Researcher: The target is an amino acid-binding protein: MPVKQITVFLENKCGRLASVTRVIGDQGINIRAFSVADTTDFGILRLIVNEPDRAYEALRKANFTVRMTEVIAVQIPDRPGGLADVLDLMQEAGINIEYMYAFVAQVSGDALAVFRVENTRVAEQLMLGKGIKVLSGEEVYNL

The starting nanobody is: QVQLQESGGGLVQAGGSLRLSCAASGNVEDIYNEGWYRQAPGKEREFVAAINVLGKLNYADSVKGRFTISRDNAKNTVYLQMNSLKPEDTAVYYCASNDGRYWGQGTQVTVSS

Computed backbone of the complex, before any changes:
């Protein structure tokens, strides 16, 4: 039930971010979440979209360097300490988080956060066992 | 989490060659660049060479023309071919990825005159 993330590696990030989003938009594909990070040499754009396989292929055909990665989407109570509670559970279980970012929109008044972790299945089972909602790929794509 | 393991260091005469290897394991799909750094006794660690996910290569001026970095994606291994070695190249060589987020333990290279 892992969520598919698209990762795009971009030299000269400024105009290239617009180009990526235009390619996706021209395919009629919606962006659910994104994150932009910089490295020494290039930018990294991480995307959650409603049609990940189509978006991946469109970007590849447009000559972007792209990868597909598994992540989990976790529902975070929108209250003081909500995120900290989830992060505490992950820390207690020894789950290392490579990165995280938020969705653009809420689900039932709660936030959604993307986590890249070493083992998505283990993290998913932990969250479910603690009563934390983890959205499936289909749930995320149909938001 | 990414683990890096160097190999191929050793003792070599000046003018000789060595090839270092850096094998990556764990979540290797999270790697977006890999490189080599070196540290001689009493000196700060310095950049040697790097290759990124876009295929761009960078070399320190002191090694250009003598060292070549390459990558074997099937083996998740990055190589540093070191030719025309000089005593000044003597150092512990470290593999690193993601701009120094992950480091190997280092391998000693000693170049004798």
């Amino acid at each position: 039930m892992p969520v598919k993330q698209i990762t795009v590696f971009l030299e000269n990030k400024c105009g290239r971010l617009a180009s990526v989003t235009r390619v996706i938009g021209d395919q009629g594909i919606n962006i659910r979440a994104f994150s932009v990070a910089d490295t020494t040499d290039f930018g990294i754009l991480r995307l959650i979209v409603n049609e990940p396989d189509r978006a991946y292929e469109a970007l590849r055909k447009a000559n972007f360097t792209v990868r597909m990665t598994e992540v989990i989407a976790v529902q975070i109570p929108d209250r003081p300490g909500g995120l900290a509670d989830v992060l505490d559970l992950m820390q207690e279980a020894g789950i290392n988080i490579e990165y995280m970012y938020a969705f653009v929109a809420q689900v039932s008044g709660d936030a959604l956060a993307v986590f890249r972790v070493e083992n998505t299945r283990v993290a998913e089972q932990l969250m479910l066992g603690k009563g934390i909602k983890v959205l499936s790929g289909e749930e995320v794509y149909n938001l | 989490q990414v683990q890096l393991q160097e190999s191929g260091g050793g003792l070599v005469q000046a003018g000789g060659s060595l090839r270092l290897s850096c094998a990556a394991s764990g979540n290797v799909e999270d790697i977006y660049n890999e490189g080599w750094y070196r540290q001689a006794p009493g000196k700060e660690r310095e950049f040697v060479a790097a290759i990124n996910v876009l295929g761009k290569l960078n070399y320190a001026d002191s090694v250009k023309g003598r060292f070549t970095i390459s990558r074997d994606n099937a083996k998740n291994t990055v190589y540093l071919q070191m030719n025309s070695l000089k005593p000044e190249d003597t150092a512990v060589y470290y593999c690193a990825s993601n701009d120094g987020r992950y480091w190997g333990q280092g391998t000693q290279v000693t170049v004798s005159s």

Modeller: Every structure and outcome here comes from prediction, with no binding measured.

Researcher: Numbering each chain sequentially, the first step is Arg101Lys in the binder's CDR3, where arginine forms a salt bridge with target Glu98. How does affinity compare?

Modeller: Predicted affinity is roughly unchanged. Lysine keeps the bridge, so either positive side chain seems to serve. The starting design remains the template.

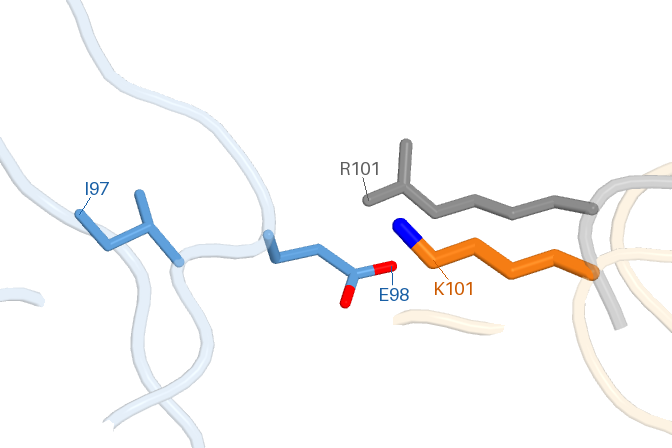
Arg101Lys beside target Ile97 and Glu98, with the old side chain gray, the new one orange and the target blue. These views use one predicted model apiece and draw its polar contacts as dashes; the text goes by what most predictions agree on, which may be fewer bonds.

Researcher: Next is Tyr32Trp + Asn58Arg + Asp99Ala + Arg101His. Tyr32 in CDR1 packs against target Phe9, Thr39, Phe42 and Ile44, and Asn58 in CDR2 grazes target Asp41. In CDR3, Asp99 hydrogen-bonds to target Thr40, and Arg101 has its bridge. Better, worse or equivalent?

Modeller: A worse binder, by prediction. Trp32 keeps the packing and Arg58 pairs with Asp41, but Ala99 loses its hydrogen bond and His101 hardly reaches Glu98. Those losses may outweigh the gain.

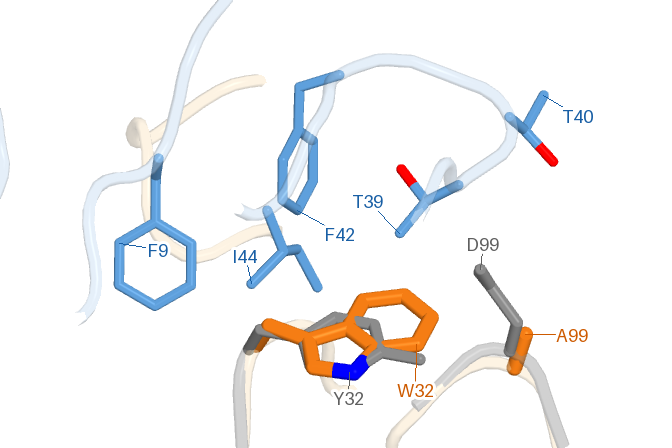
Tyr32Trp and Asp99Ala with target Phe9, Thr39, Thr40, Phe42 and Ile44.

Researcher: Leu54 in CDR2 rests against target Phe9, Glu11, Phe42 and Thr65. How would you classify Leu54Phe?

Modeller: As affinity-enhancing in the model, and it becomes the template. Phe54 keeps those neighbours and reaches target Leu10, while the binder's Gln1 gains a backbone hydrogen bond to target Glu98. The larger ring probably fills this partly aromatic patch better.

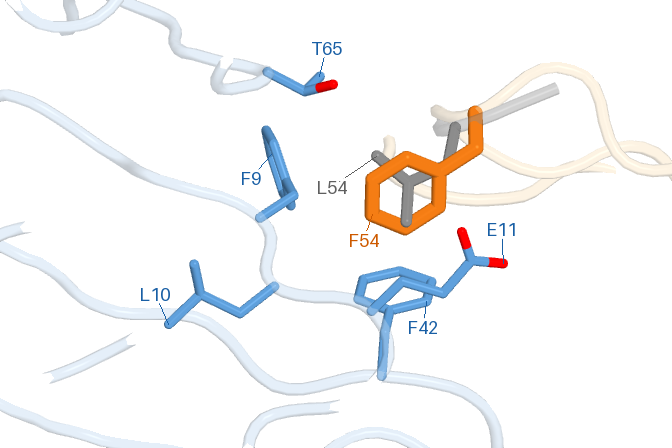
Leu54Phe with target Phe9, Leu10, Glu11, Phe42 and Thr65.

Researcher: Consider Asp30Lys + Ile31Val + Tyr32Arg in CDR1. Asp30 bridges to target Arg116 near the like-charged Glu98, Ile31 makes a backbone hydrogen bond to target Arg67, and Tyr32 covers the Phe9 and Phe42 patch. How does binding fare?

Modeller: It is predicted to be severely impaired, and no reliable complex emerges. Lysine facing Arg116 and a charge on the hydrophobic patch are both plausible causes.

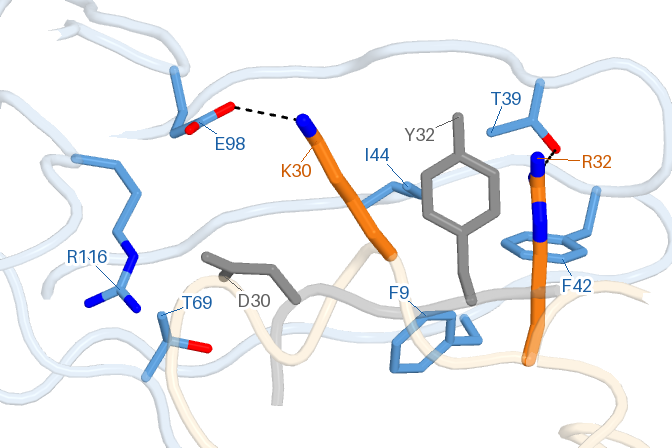
Tyr32Arg and Asp30Lys with target Phe9, Phe42, Glu98, Arg116 and neighbours.

Researcher: What happens with Asn27Val + Asp30Gln + Ile31Trp + Tyr32Ser? Asn27, also in CDR1, lies against target Glu118 and hydrogen-bonds to its backbone. The others hold the contacts just described.

Modeller: Predicted affinity falls steeply, and the binder's placement is uncertain. Removing both the acid at 30 and the ring at 32 may leave the loop unanchored, though no replacement is isolated.

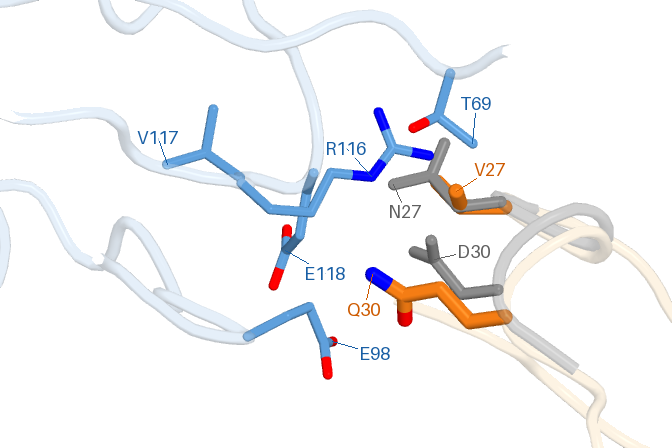
Asn27Val and Asp30Gln, laid onto the earlier design's pose, near target Glu98, Arg116 and Glu118.

Researcher: Take Tyr32Trp + Asn58Lys + Asp99Glu. Tyr32 sits on its patch, Asn58 has no steady contact, and Asp99 bonds to target Thr40. How does this compare with the template?

Modeller: Predicted affinity is higher, so all three carry forward. Trp32 covers the same residues, Lys58 bridges to target Asp41, and Glu99 bonds to Thr40's backbone as well. Trp32 and a positive residue at 58 also appeared in the second step, which suggests that its trouble lay at 99 or 101.

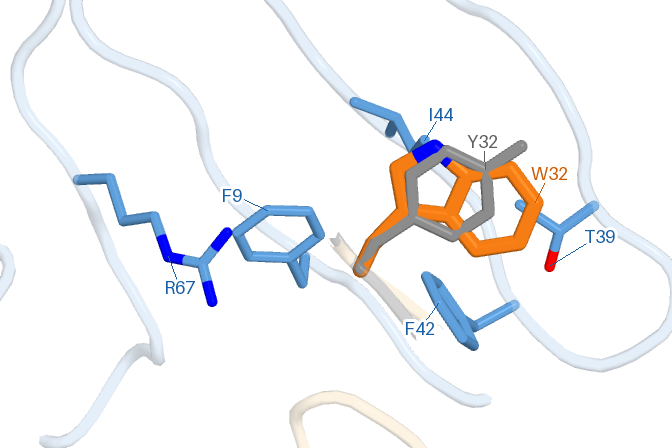
Tyr32Trp with target Phe9, Thr39, Phe42, Ile44 and Arg67.

Researcher: Phe54 packs against target Phe9, Leu10, Glu11, Phe42 and Thr65. Is Phe54Ser better, worse or equivalent?

Modeller: Far worse, the model predicts. Serine only brushes Glu11 and Thr65, and is probably too small and polar to cover the target's rings.

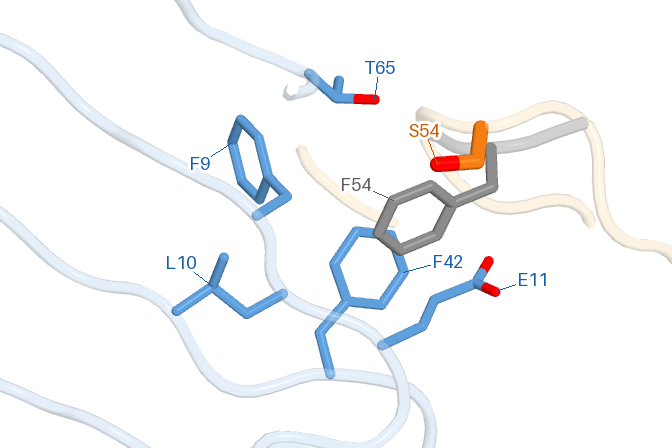
Phe54Ser with target Phe9, Leu10, Glu11, Phe42 and Thr65.

Researcher: How would you classify Asn27Leu + Glu29Gln + Ile31Arg + Asn33Glu in CDR1? Asn27 now touches target Arg116 and bonds to the Glu118 backbone. Glu29 and Ile31 make backbone hydrogen bonds to target Arg67, Glu29 also touches target Thr69, and Asn33 has no steady partner.

Modeller: As predicted to enhance affinity, making it the new template. Leu27 packs against target Glu98, Val117 and Glu118, although the binder's Gln1 leaves Glu118. Gln29 and Arg31 keep the earlier contacts, as backbone bonds permit, and Glu33 adds none. Leucine's packing may explain the gain, but it isn't tested alone.

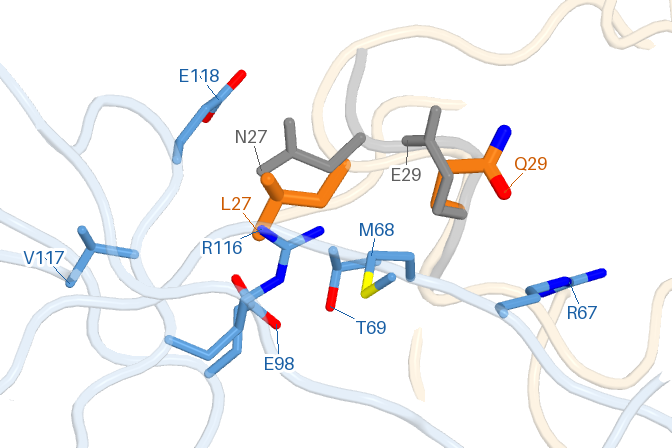
Asn27Leu and Glu29Gln with target Arg67, Thr69, Glu98, Val117, Glu118 and neighbours.

Researcher: Now Gly26Leu + Leu27Ile + Val53Ile + Phe54Leu. Gly26 in CDR1 grazes target Glu118, Val53 in CDR2 rests on target Phe9 and Phe42, and Leu27 and Phe54 pack as described. What is the binding outcome?

Modeller: Greatly impaired, by prediction. Neither Leu26 nor Ile27 holds a contact, Ile53 trades Phe42 for Arg67, and Leu54 loses Phe9 and Leu10. The binder's Lys56 also loses a bridge to target Glu11. Both loops seem to sit less well, despite new contacts elsewhere.

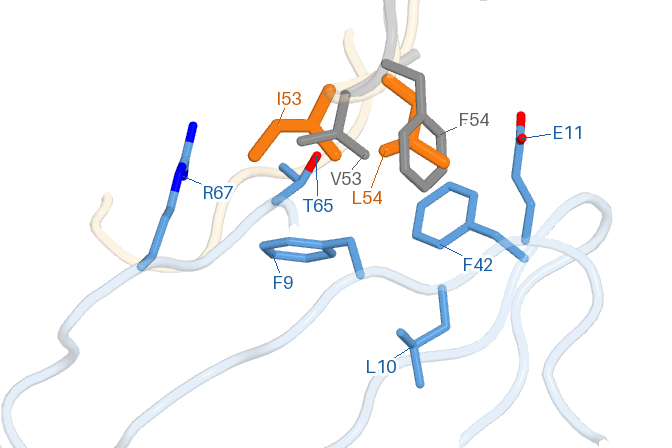
Phe54Leu and Val53Ile with target Phe9, Leu10, Phe42, Arg67 and neighbours.

Researcher: What does Gly26Asn + Asp30Val + Glu99Tyr do to affinity? Gly26 skims target Glu118, Asp30 pairs with target Arg116, and Glu99 bonds to target Thr40.

Modeller: It is expected to fall sharply, and the model finds no convincing pose. Losing both acids could remove anchors from separate loops, and replacing the glycine may contribute.

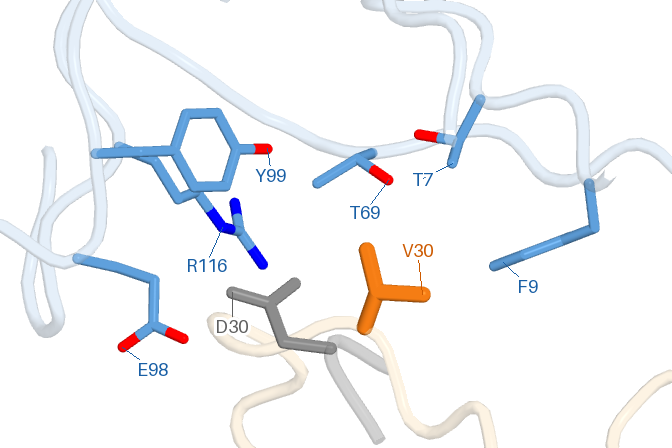
Asp30Val with target Thr69, Glu98, Tyr99, Arg116 and neighbours.

Researcher: How does Leu27Lys + Arg31Val + Phe54Leu + Tyr102Asn compare? Leu27 and Phe54 supply packing, Arg31 bonds through its backbone to target Arg67, and Tyr102 in CDR3 hydrogen-bonds to target Glu98.

Modeller: Predicted affinity is much lower. Val31 keeps the backbone bond. Lys27 bonds to the backbone of target Val117 and Glu118 but brings positive charge near Arg116. Leu54 loses Leu10, and Asn102 loses Glu98. Repulsion and lost contacts probably add up.

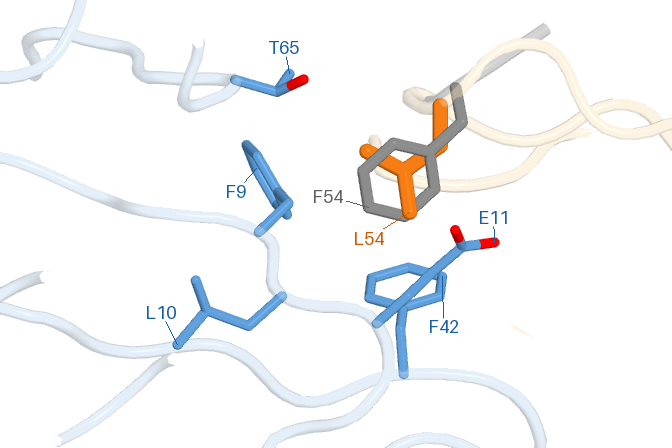
Phe54Leu with target Phe9, Leu10, Glu11, Phe42 and Thr65.

Researcher: Gly26 makes only that slight contact with target Glu118. Is Gly26Ser alone better, worse or equivalent?

Modeller: A far worse binder in the prediction. Serine has no steady contact, the binder's Gln1 and Leu27 lose target Glu98, and Gln29 loses its bond to target Arg67, though Asp30 gains one to target Tyr99. Glycine allows backbone angles that other residues resist, so it may shape the loop for its neighbours.

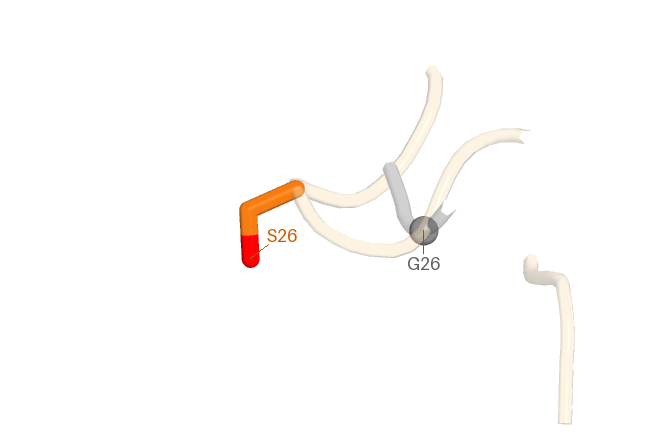
Gly26Ser, with the old binder laid onto the new pose and no target residue close enough to draw.

Researcher: How would you classify Asp30Lys by itself, where aspartate bridges to target Arg116?

Modeller: As strongly affinity-reducing in the model, with no dependable pose. Attraction to Arg116 presumably becomes repulsion. This fits the earlier losses with lysine, glutamine or valine here.

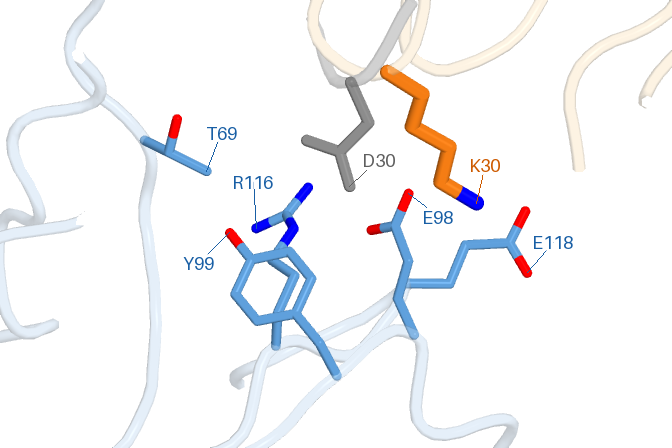
Asp30Lys with target Thr69, Glu98, Tyr99, Arg116 and Glu118.

Researcher: What is the outcome of Gly26Lys + Arg31Asp + Phe54Tyr? Gly26 borders target Glu118, Arg31 bonds to target Arg67, and Phe54 fills its patch.

Modeller: Predicted binding is badly impaired, with no trustworthy placement. Losing the glycine could suffice, so this says little about Asp31 or Tyr54.

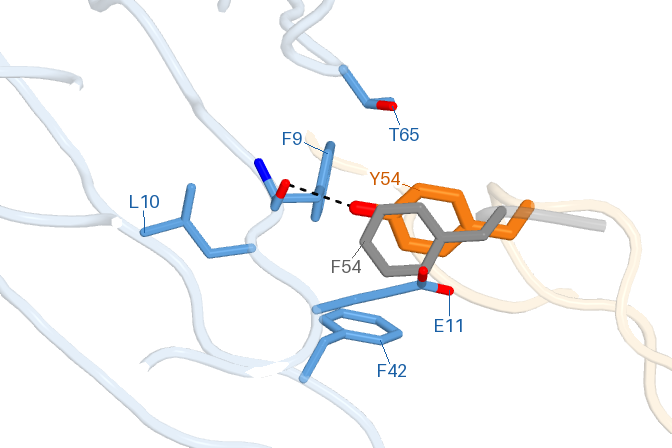
Phe54Tyr with target Phe9, Leu10, Glu11, Phe42 and Thr65.

Researcher: And Gly26Ser + Phe54Leu + Tyr102Asp, at the residues touching target Glu118, the Phe9 patch and Glu98 respectively?

Modeller: Computed affinity drops steeply, and the pose is unresolved. Ser26 is costly alone, Leu54 undoes an earlier gain, and Asp102 might repel Glu98.

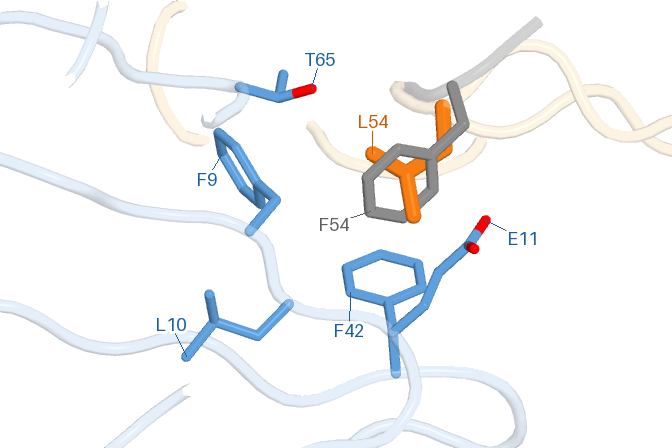
Phe54Leu beside target Phe9, Leu10, Glu11, Phe42 and Thr65.

Researcher: How does Gly26Leu alone compare, again at the residue grazing target Glu118?

Modeller: Predicted affinity is far lower. Leucine finds no steady partner, and the binder's Gln1, Leu27 and Gln29 lose the same contacts as with serine, despite some new ones nearby. Such different side chains acting alike suggest that the loop needs glycine itself.

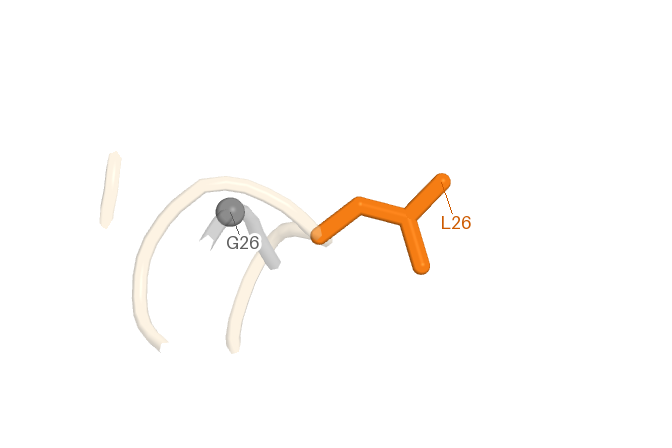
Gly26Leu, with the old binder laid onto the new pose and no target residue near enough to show.

Researcher: Which design is best overall?

Modeller: The template from the eighth step, with a confidently modelled interface and far better predicted binding than the start: QVQLQESGGGLVQAGGSLRLSCAASGLVQDRWEEGWYRQAPGKEREFVAAINVFGKLKYADSVKGRFTISRDNAKNTVYLQMNSLKPEDTAVYYCASNEGRYWGQGTQVTVSS

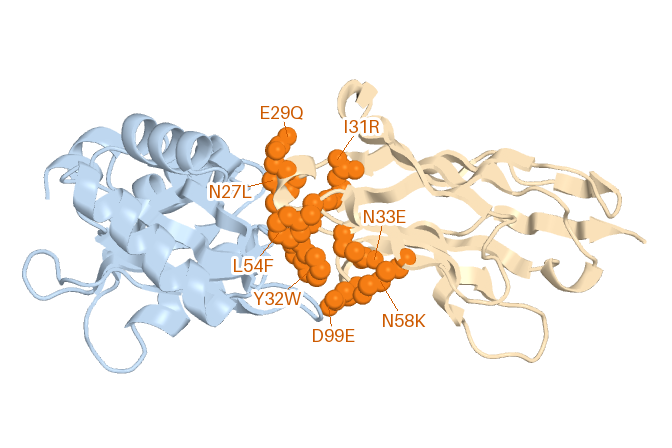
The whole final complex, target pale blue and binder pale orange, with side chains that differ from the start as orange spheres.

Researcher: What does this target want from a binder?

Modeller: The predictions favor aromatic cover over target Phe9 and Phe42, from the binder's Phe54 and Trp32, with Val53 alongside. Around that, they favor Asp30 facing Arg116, lysines at 56 and 58 facing Glu11 and Asp41, Glu99 bonding to Thr40, Tyr102 bonding to Glu98, and Leu27 against Val117. Support for those surrounding positions, except Asp30, comes only from contacts and combined replacements. The binder's 29 and 31 hold Arg67 through their backbones and allow some variety. Avoid shrinking residue 54, putting positive charge near Arg116, or replacing Gly26, however little it touches.